How can one small protein suit a surface that mixes charged side chains, exposed backbone and greasy patches? Covering nonpolar atoms is generally favorable, but a polar group that loses its water needs a new partner. A site on an AraC family transcriptional regulator from Pseudomonadaceae poses this problem, here for a 92-residue minibinder. All structures and binding effects below come from computation rather than measurement.

The target sequence is: MSAILSLRRYKHDVIAHSHDHVQLVFGLRGRLDMEIAGRGNPVMQQMVAVIPQTTHHACGSPAGSDCLVLDIPDDAWLERLGAATEPSRRLLERPAVHCLAPSQQPLLDWLARSAVGDPLLASQGAALLLTLLANETSSQISGSEQPLLQLFGFIDRHLAHPLQVADLARQIGLSPSRLHA

The starting binder is: MRRGESRYIQRMMRLDSAAEDVLMEIRAEEYGTADEEEIRRLIEENPFLGLVILYILYVDNGLDIDKESDEEIKRELRSNPRARRFFERLLR

Predicted structure:
């Protein structure tokens, strides 16, 4: 009965729960703030959160956001669609937020516009997205070159821990260069 | 409570709210009034805003958001030259 792909709008209300299936949350517009297994992360365009089964998570979006949500019903679905691969299993078992390659964004956008209301297209498109994402996760190096992504990585790592005052300056040398380069 | 479920989400909610208030003030100073829907759309369209603000407050002031009141956060945003310049760019 539940849809494989759904469009969701998130607002300032905080929703916290867990579920028995794996869920992926793809950012389309705005910023969704998530805490997955105790670790806080933003989810925005070109980002995806992986929420393994039975993993506690919370989310909210004070300014509002739109996301495409993939609910993986079970392992049989993965097998039937040819997506039960080792890269996919490694991806789906670890709570994390990943960046998408820029080439994957048009597919995501098309699925959000065209496939959500069609169960067959939704299943096949979701399996394609999953396969592409699993392959891209093994090659995450390309995203580290952008100053804002480096800033995201630093902030993300430290938002899950108590902030320490003294060391941010070593990581932020990028801020002065962005202003006056 | 629900706020205790995630410190990260609470921080980001407070930063977005503080940014909305300060942006409304700056807009009102320039035009005598400010449109709340315009400012909310601006924040939604600039999803990095809360993260940039968190970065500025941490770097320039070593501010622990969890320990400061909403008014103290807004005071820092109003007076911080880097934050002010960033807000003015967004409002252009």
């Amino acid at each position: 009965m539940s849809a494989i792909l759904s469009l969701r709008r998130y607002k300032h209300d905080v929703i916290a729960h867990s579920h028995d299936h794996v869920q992926l949350v793809f950012g389309l517009r705005g910023r969704l703030d998530m805490e997955i297994a105790g670790r806080g992360n933003p989810v925005m365009q070109q980002m995806v959160a992986v929420i393994p089964q039975t993993t506690h998570h919370a989310c909210g979006s004070p300014a509002g956001s739109d996301c495409l949500v993939l609910d993986i019903p079970d392992d049989a679905w993965l097998e039937r669609l040819g997506a039960a691969t080792e890269p996919s299993r490694r991806l789906l078992e670890r709570p994390a937020v990943h960046c998408l390659a820029p080439s994957q964004q048009p597919l995501l956008d098309w699925l959000a516009r065209s496939a959500v209301g069609d169960p067959l297209l939704a299943s096949q498109g979701a399996a394609l997205l999953l396969t592409l994402l699993a392959n891209e996760t093994s090659s995450q190096i390309s995203g580290s070159e952008q100053p804002l992504l480096q800033l995201f990585g630093f902030i993300d790592r430290h938002l899950a821990h108590p902030l320490q005052v003294a060391d941010l300056a070593r990581q932020i040398g990028l801020s002065p260069s962005r202003l006056h380069a | 409570m629900r706020r205790g479920e995630s410190r990260y989400i609470q921080r980001m909610m407070r930063l977005d709210s503080a940014a909305e208030d300060v942006l409304m003030e700056i807009r009102a100073e320039e035009y005598g009034t400010a449109d709340e829907e315009e400012i909310r759309r601006l924040i939604e369209e600039n999803p990095f805003l809360g993260l940039v603000i968190l970065y500025i407050l941490y770097v320039d002031n070593g501010l622990d958001i969890d320990k400061e009141s909403d008014e103290e956060i807004k005071r820092e945003l109003r007076s911080n030259p880097r934050a002010r310049r960033f807000f003015e760019r967004l409002l252009r």

Initially, the binder's first helix lies across target Val14, Asp33 and Pro62. Its second helix and the following loop meet Arg29, Arg31 and Ala63, while its third helix reaches Met44 and a helical region around Ile155. Each trial makes substitutions in the binder and is compared with the parent, the best design so far.

What happens with Phe48→Gln and Leu90→Val? The modelled interaction gets stronger. In the third helix, Phe48 rests against target Met44, whereas glutamine only grazes Met44 and Leu151, and the binder shifts. Position 90 has no lasting target contact either way. A polar side chain may suit position 48, but the contacts do not explain the gain. Both substitutions carry forward.

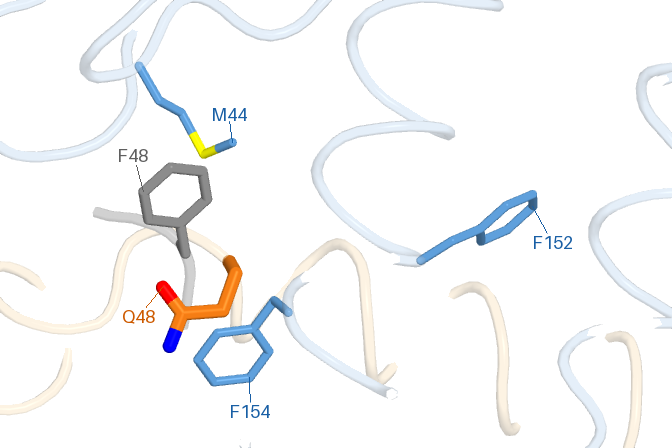
Phe48→Gln near target Met44, Phe152 and Phe154, with the old side chain gray, the new one orange and target residues blue. Only one of the repeated predictions is pictured each time, with dashes for its possible hydrogen bonds; only those that persist from model to model count as bonds in the text.

How does the binder respond to Tyr31→Phe and Val59→Arg? The pair is predicted to impair binding greatly. Neither position, in the first and third helices respectively, touches the target consistently before or after. The binder adopts a different pose, but local contacts offer no explanation.

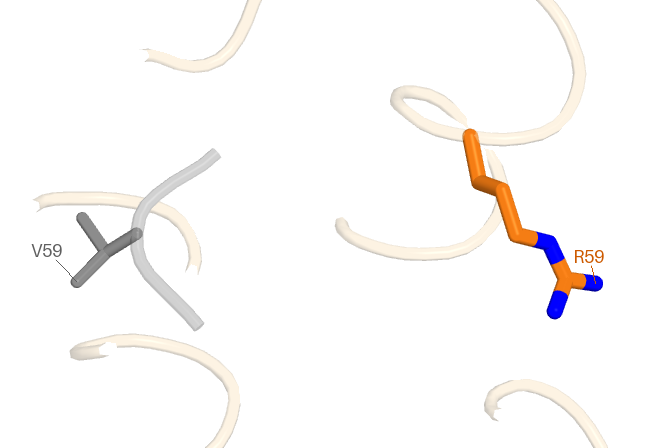
Val59→Arg, with the old binder overlaid on the new pose and no target residue close enough to draw.

What follows from Asp16→Ser and Glu44→Arg? The modelled interaction gets much weaker. Serine keeps the first helix's contact with target Pro62 but gives up the salt bridge to Arg31. In the second helix, Glu44 pairs with target Arg9 and Arg29; arginine loses both bridges and hydrogen-bonds to the Ala63 backbone instead. Removing two acids and adding a positive charge near these arginines plausibly costs too much.

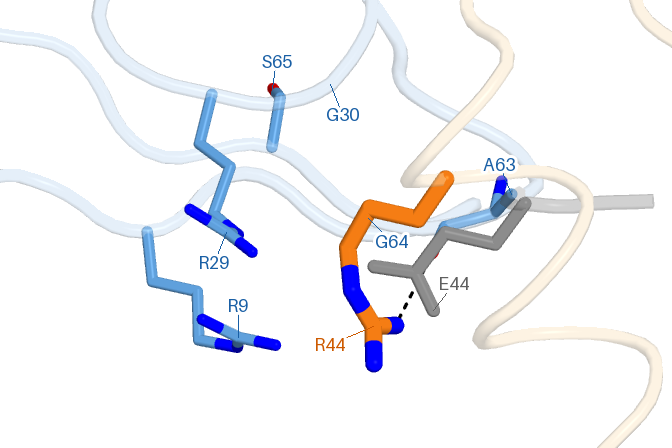
Glu44→Arg beside target Arg9, Arg29, Ala63 and Gly64.

What about Met12→Gln with Tyr55→Met? These are expected to hurt considerably. Position 12 still leans on target Asp33, now with a more polar side chain. In the third helix, position 55 trades target Leu163 and Leu168 for Leu151 and Leu179 as the binder moves. Both positions remain in contact, so the size of the loss is unexplained.

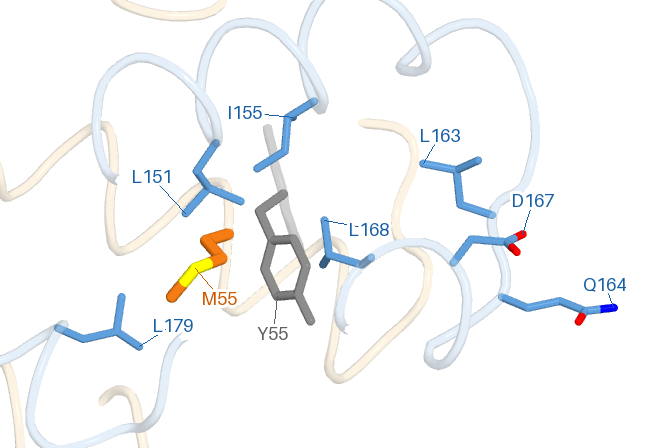
Tyr55→Met among target Leu151, Leu163, Leu168 and Leu179.

Where do Glu5→Arg and Pro47→Leu lead? They are predicted to diminish binding sharply. Position 5 only brushes the target in either form. Pro47, in the loop before the third helix, nestles against target Gly30, Arg31 and Met44, and its backbone hydrogen-bonds to Arg31. Leucine retains only Gly30. The binder's N-terminus gains backbone hydrogen bonds to target Val14 and Ala16, but the Tyr8–Asp33 hydrogen bond and Glu44–Arg9 bridge disappear. Proline's rigid ring may hold the loop in a shape that fits.

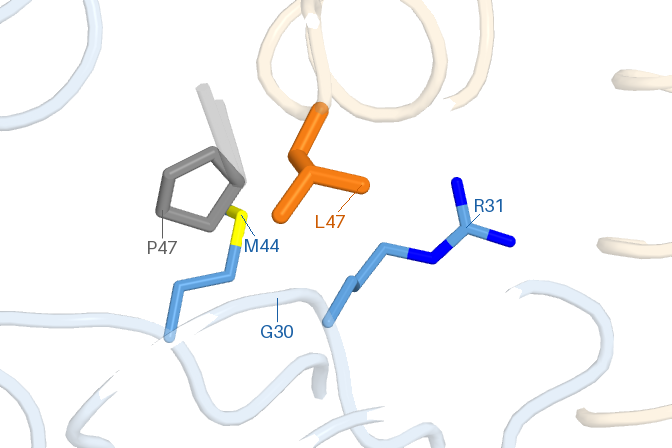
Pro47→Leu beside target Gly30, Arg31 and Met44.

What do Glu44→Thr and Arg82→Gln do? The modelled interaction weakens. Threonine touches target Arg29 and hydrogen-bonds to the Ala63 backbone, but forms no salt bridges. In the fifth helix, position 82 loses its contact with target Leu163. The shifted pose also brings binder Asp16 near target Asp33, a possible source of repulsion. Any of these could contribute.

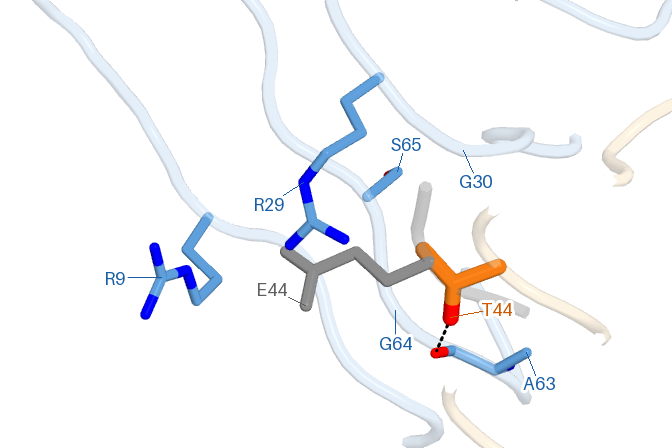
Glu44→Thr near target Arg9, Arg29 and Ala63.

How do Tyr8→Pro and Pro47→Gln fare? They are expected to hurt severely. The variant cannot be placed reliably on the target, so its contacts are unknown. In the parent, Tyr8 hydrogen-bonds to target Asp33 and lies against Gly40 and Asn41. Proline lacks that hydroxyl and may distort the first helix, while glutamine frees the loop from its ring constraint.

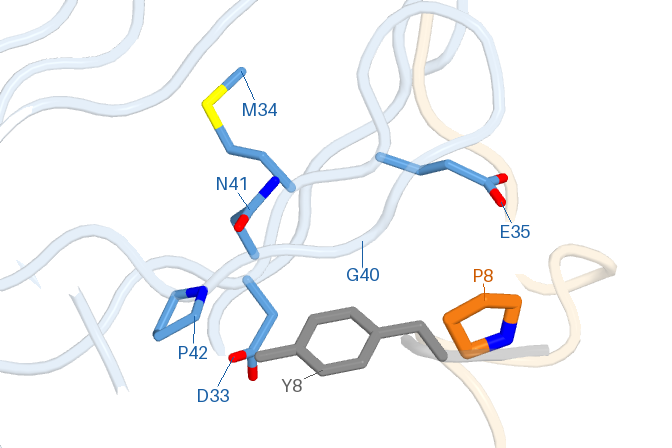
Tyr8→Pro, overlaid on the parent's pose, near target Asp33, Gly40 and Asn41.

What comes of pairing Glu44→Arg with Gln48→Tyr? This is predicted to impair binding. Arginine again exchanges two salt bridges for a hydrogen bond to the target's Ala63 backbone. Tyrosine reaches much further than glutamine, contacting target Met44, Val165, Leu168, Ala169 and Ile172 and hydrogen-bonding to the Ala169 backbone. Either this wider contact brings little benefit or the charge reversal outweighs it.

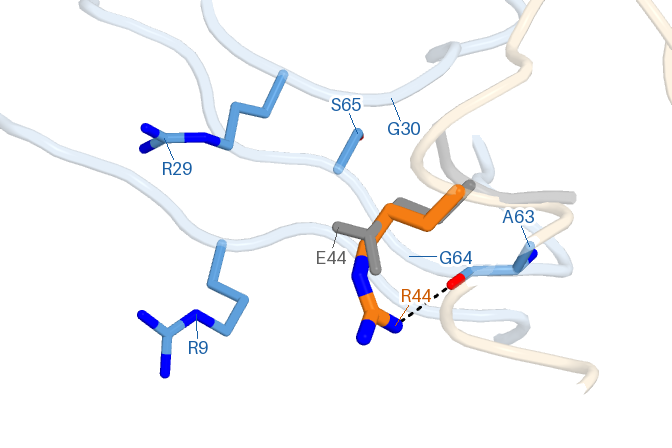
Glu44→Arg with target Arg9, Arg29, Ala63 and Gly64.

And Gln48→Lys together with Tyr55→Ile? Predicted binding stays about the same. Lysine settles against target Met44, and isoleucine meets Leu151 in place of Leu163 and Leu168. As the binder shifts, its Arg11 gains a salt bridge to target Asp156 and its Leu51 reaches Phe152. Gains and losses may balance, and the parent is kept.

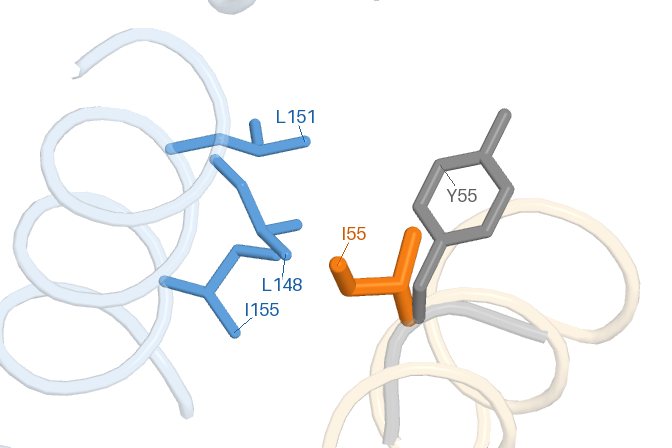
Tyr55→Ile, with the old binder overlaid on the new pose, near target Leu148, Leu151 and Ile155.

What is the effect of Glu44→Asn and Arg82→Phe? The modelled interaction becomes far weaker. Asparagine keeps only the contact with target Ala63, while phenylalanine leaves Leu163 and merely skims Arg178. Binder Tyr8 loses its hydrogen bond to target Asp33, and binder Asp16 approaches that same acid. The damage seems to spread beyond the substituted positions.

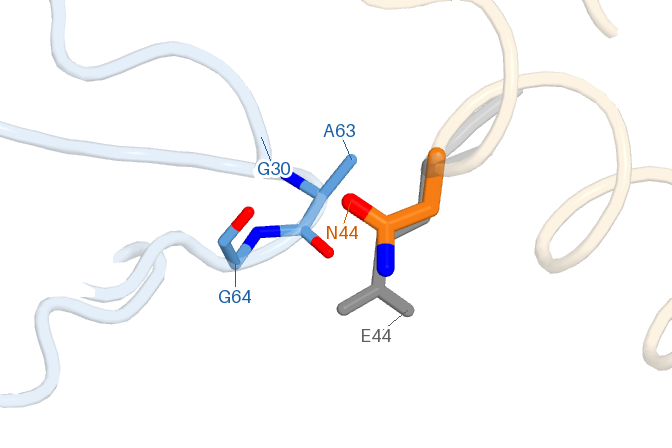
Glu44→Asn, with the old binder overlaid on the new pose, beside target Gly30, Ala63 and Gly64.

What happens with Pro47→Asp and Tyr55→Phe? A large drop in binding is predicted. Aspartate holds none of proline's contacts, despite offering a charge opposite to target Arg31, and phenylalanine loses Leu163 and Leu168. Binder Met13 and Ile43 also come away from target Pro62 and Ala63. Loop shape may matter more than charge here, though the lost tyrosine hydroxyl could also contribute.

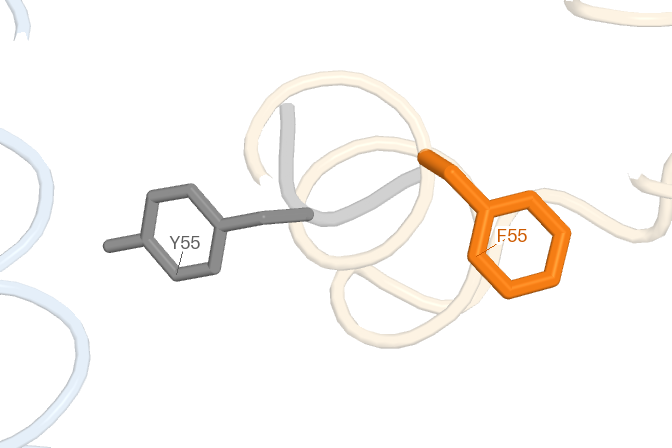
Tyr55→Phe, with the old binder overlaid on the new pose and no target residue within drawing range.

How does the design respond to Arg40→Ala and Gln48→Phe? The pair is expected to hurt substantially. Position 40, in the second helix, has no persistent target contact in either form. Phenylalanine returns to target Met44, but binder Ile43 and Glu44 lose their hold on the target's Ala63–Gly64 loop, despite new contacts at the binder's N-terminus. The outcome fits a preference for a polar residue at 48 without isolating it.

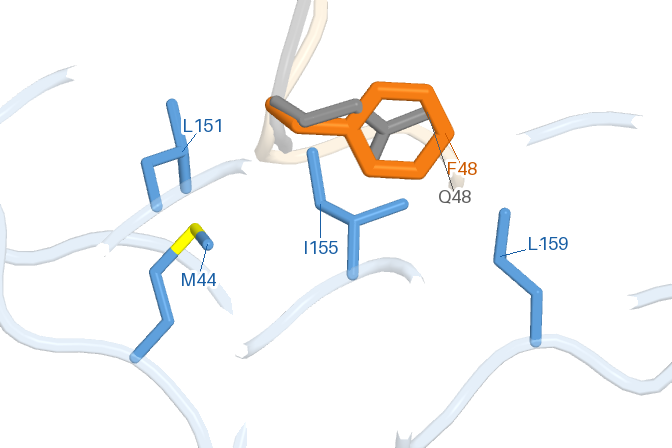
Gln48→Phe, with the old binder overlaid on the new pose, near target Met44, Leu151 and Ile155.

What do Leu54→Ser and Tyr55→His bring? They are predicted to improve binding. Position 54 makes no sustained target contact before or after. Histidine keeps target Leu163 and releases Leu168, while the shift adds a contact between binder Met12 and target Arg31. A smaller polar ring may let the third helix settle more comfortably, but serine could equally be responsible. This variant becomes the parent.

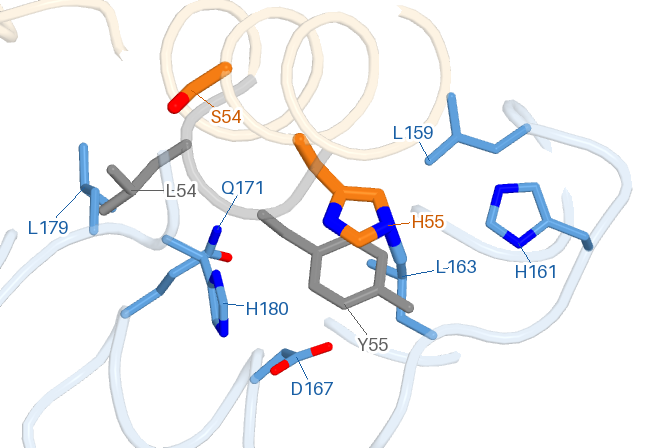
Tyr55→His and Leu54→Ser near target Leu159, His161 and Leu163.

Where do Val52→Ile and Val59→Arg leave things? The modelled interaction is essentially unchanged. Isoleucine preserves valine's nonpolar contact with target Ile155. Position 59 leaves target His161 to form a salt bridge with Asp156, which also engages binder His55 and Arg82, while His55 loses Leu163. Such exposed polar pairs may only repay the water and contacts they displace. Arginine at 59 is tolerated here, so its earlier showing probably depended on context. The parent stays.

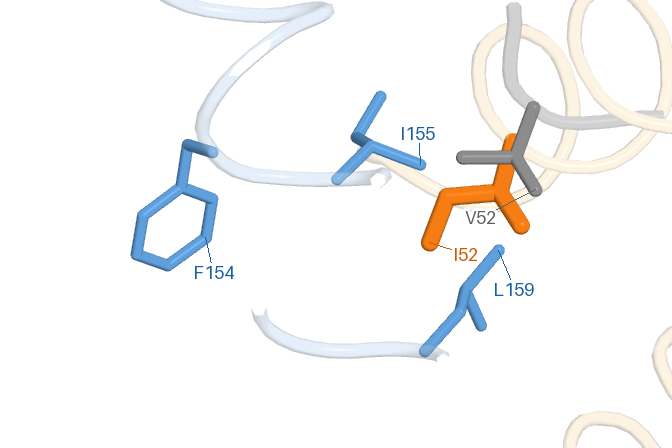
Val52→Ile beside target Phe154, Ile155 and Leu159.

What about Glu44→Leu with Val59→Gln? Little change in binding is expected. Leucine forms no salt bridges but still lies against target Arg29 and Gly64. Glutamine loses target His161, while binder Arg89 gains Ala160. Nonpolar contact, and relief from glutamate's proximity to target Asp66, may offset the missing bridges, which appear dispensable in this setting. Neither substitution is kept.

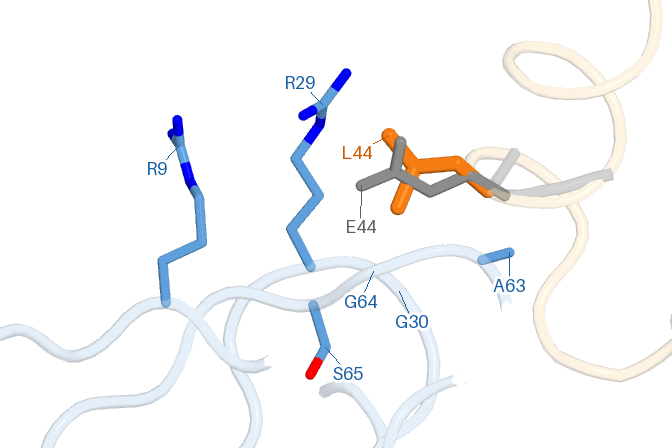
Glu44→Leu beside target Arg9, Arg29 and Gly64.

The best design overall carries Phe48→Gln, Leu90→Val, Leu54→Ser and Tyr55→His. It is predicted to bind far better than the start, with a confidently modelled interface.

Its sequence is: MRRGESRYIQRMMRLDSAAEDVLMEIRAEEYGTADEEEIRRLIEENPQLGLVISHILYVDNGLDIDKESDEEIKRELRSNPRARRFFERVLR

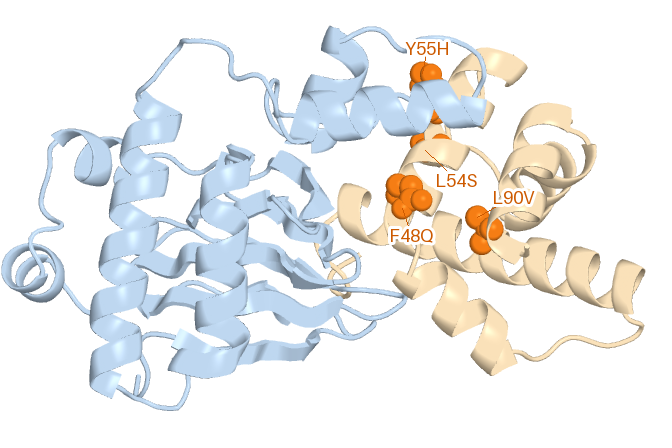
The final complex, with the target pale blue, the binder pale orange and side chains that differ from the start as orange spheres.

What, then, does this target want? The predictions favor a first helix with Tyr8, Ile9, Met12 and Met13 covering the surface around target Val14, Asp33 and Pro62, and an acid at binder position 16 facing Arg31. They favor proline at 47, since every variant lacking it fares much worse. At 44, glutamate suits target Arg9 and Arg29 and leucine can be tolerated, whereas arginine, threonine and asparagine appear only in poorer designs.

Along the third helix, the favored pattern places nonpolar Leu51, Val52 and Ile56 against target Met44, Ile155 and Leu159 respectively, with polar Gln48, Ser54 and His55 among them. Binder Arg82 and Arg89 extend the interface to target His161 and His158. Because substitutions come in pairs, each preference remains an inference. Still, the predictions argue against loosening the proline loop, putting proline in the first helix, using a large aromatic residue at 48, or facing the target's arginines with more positive charge.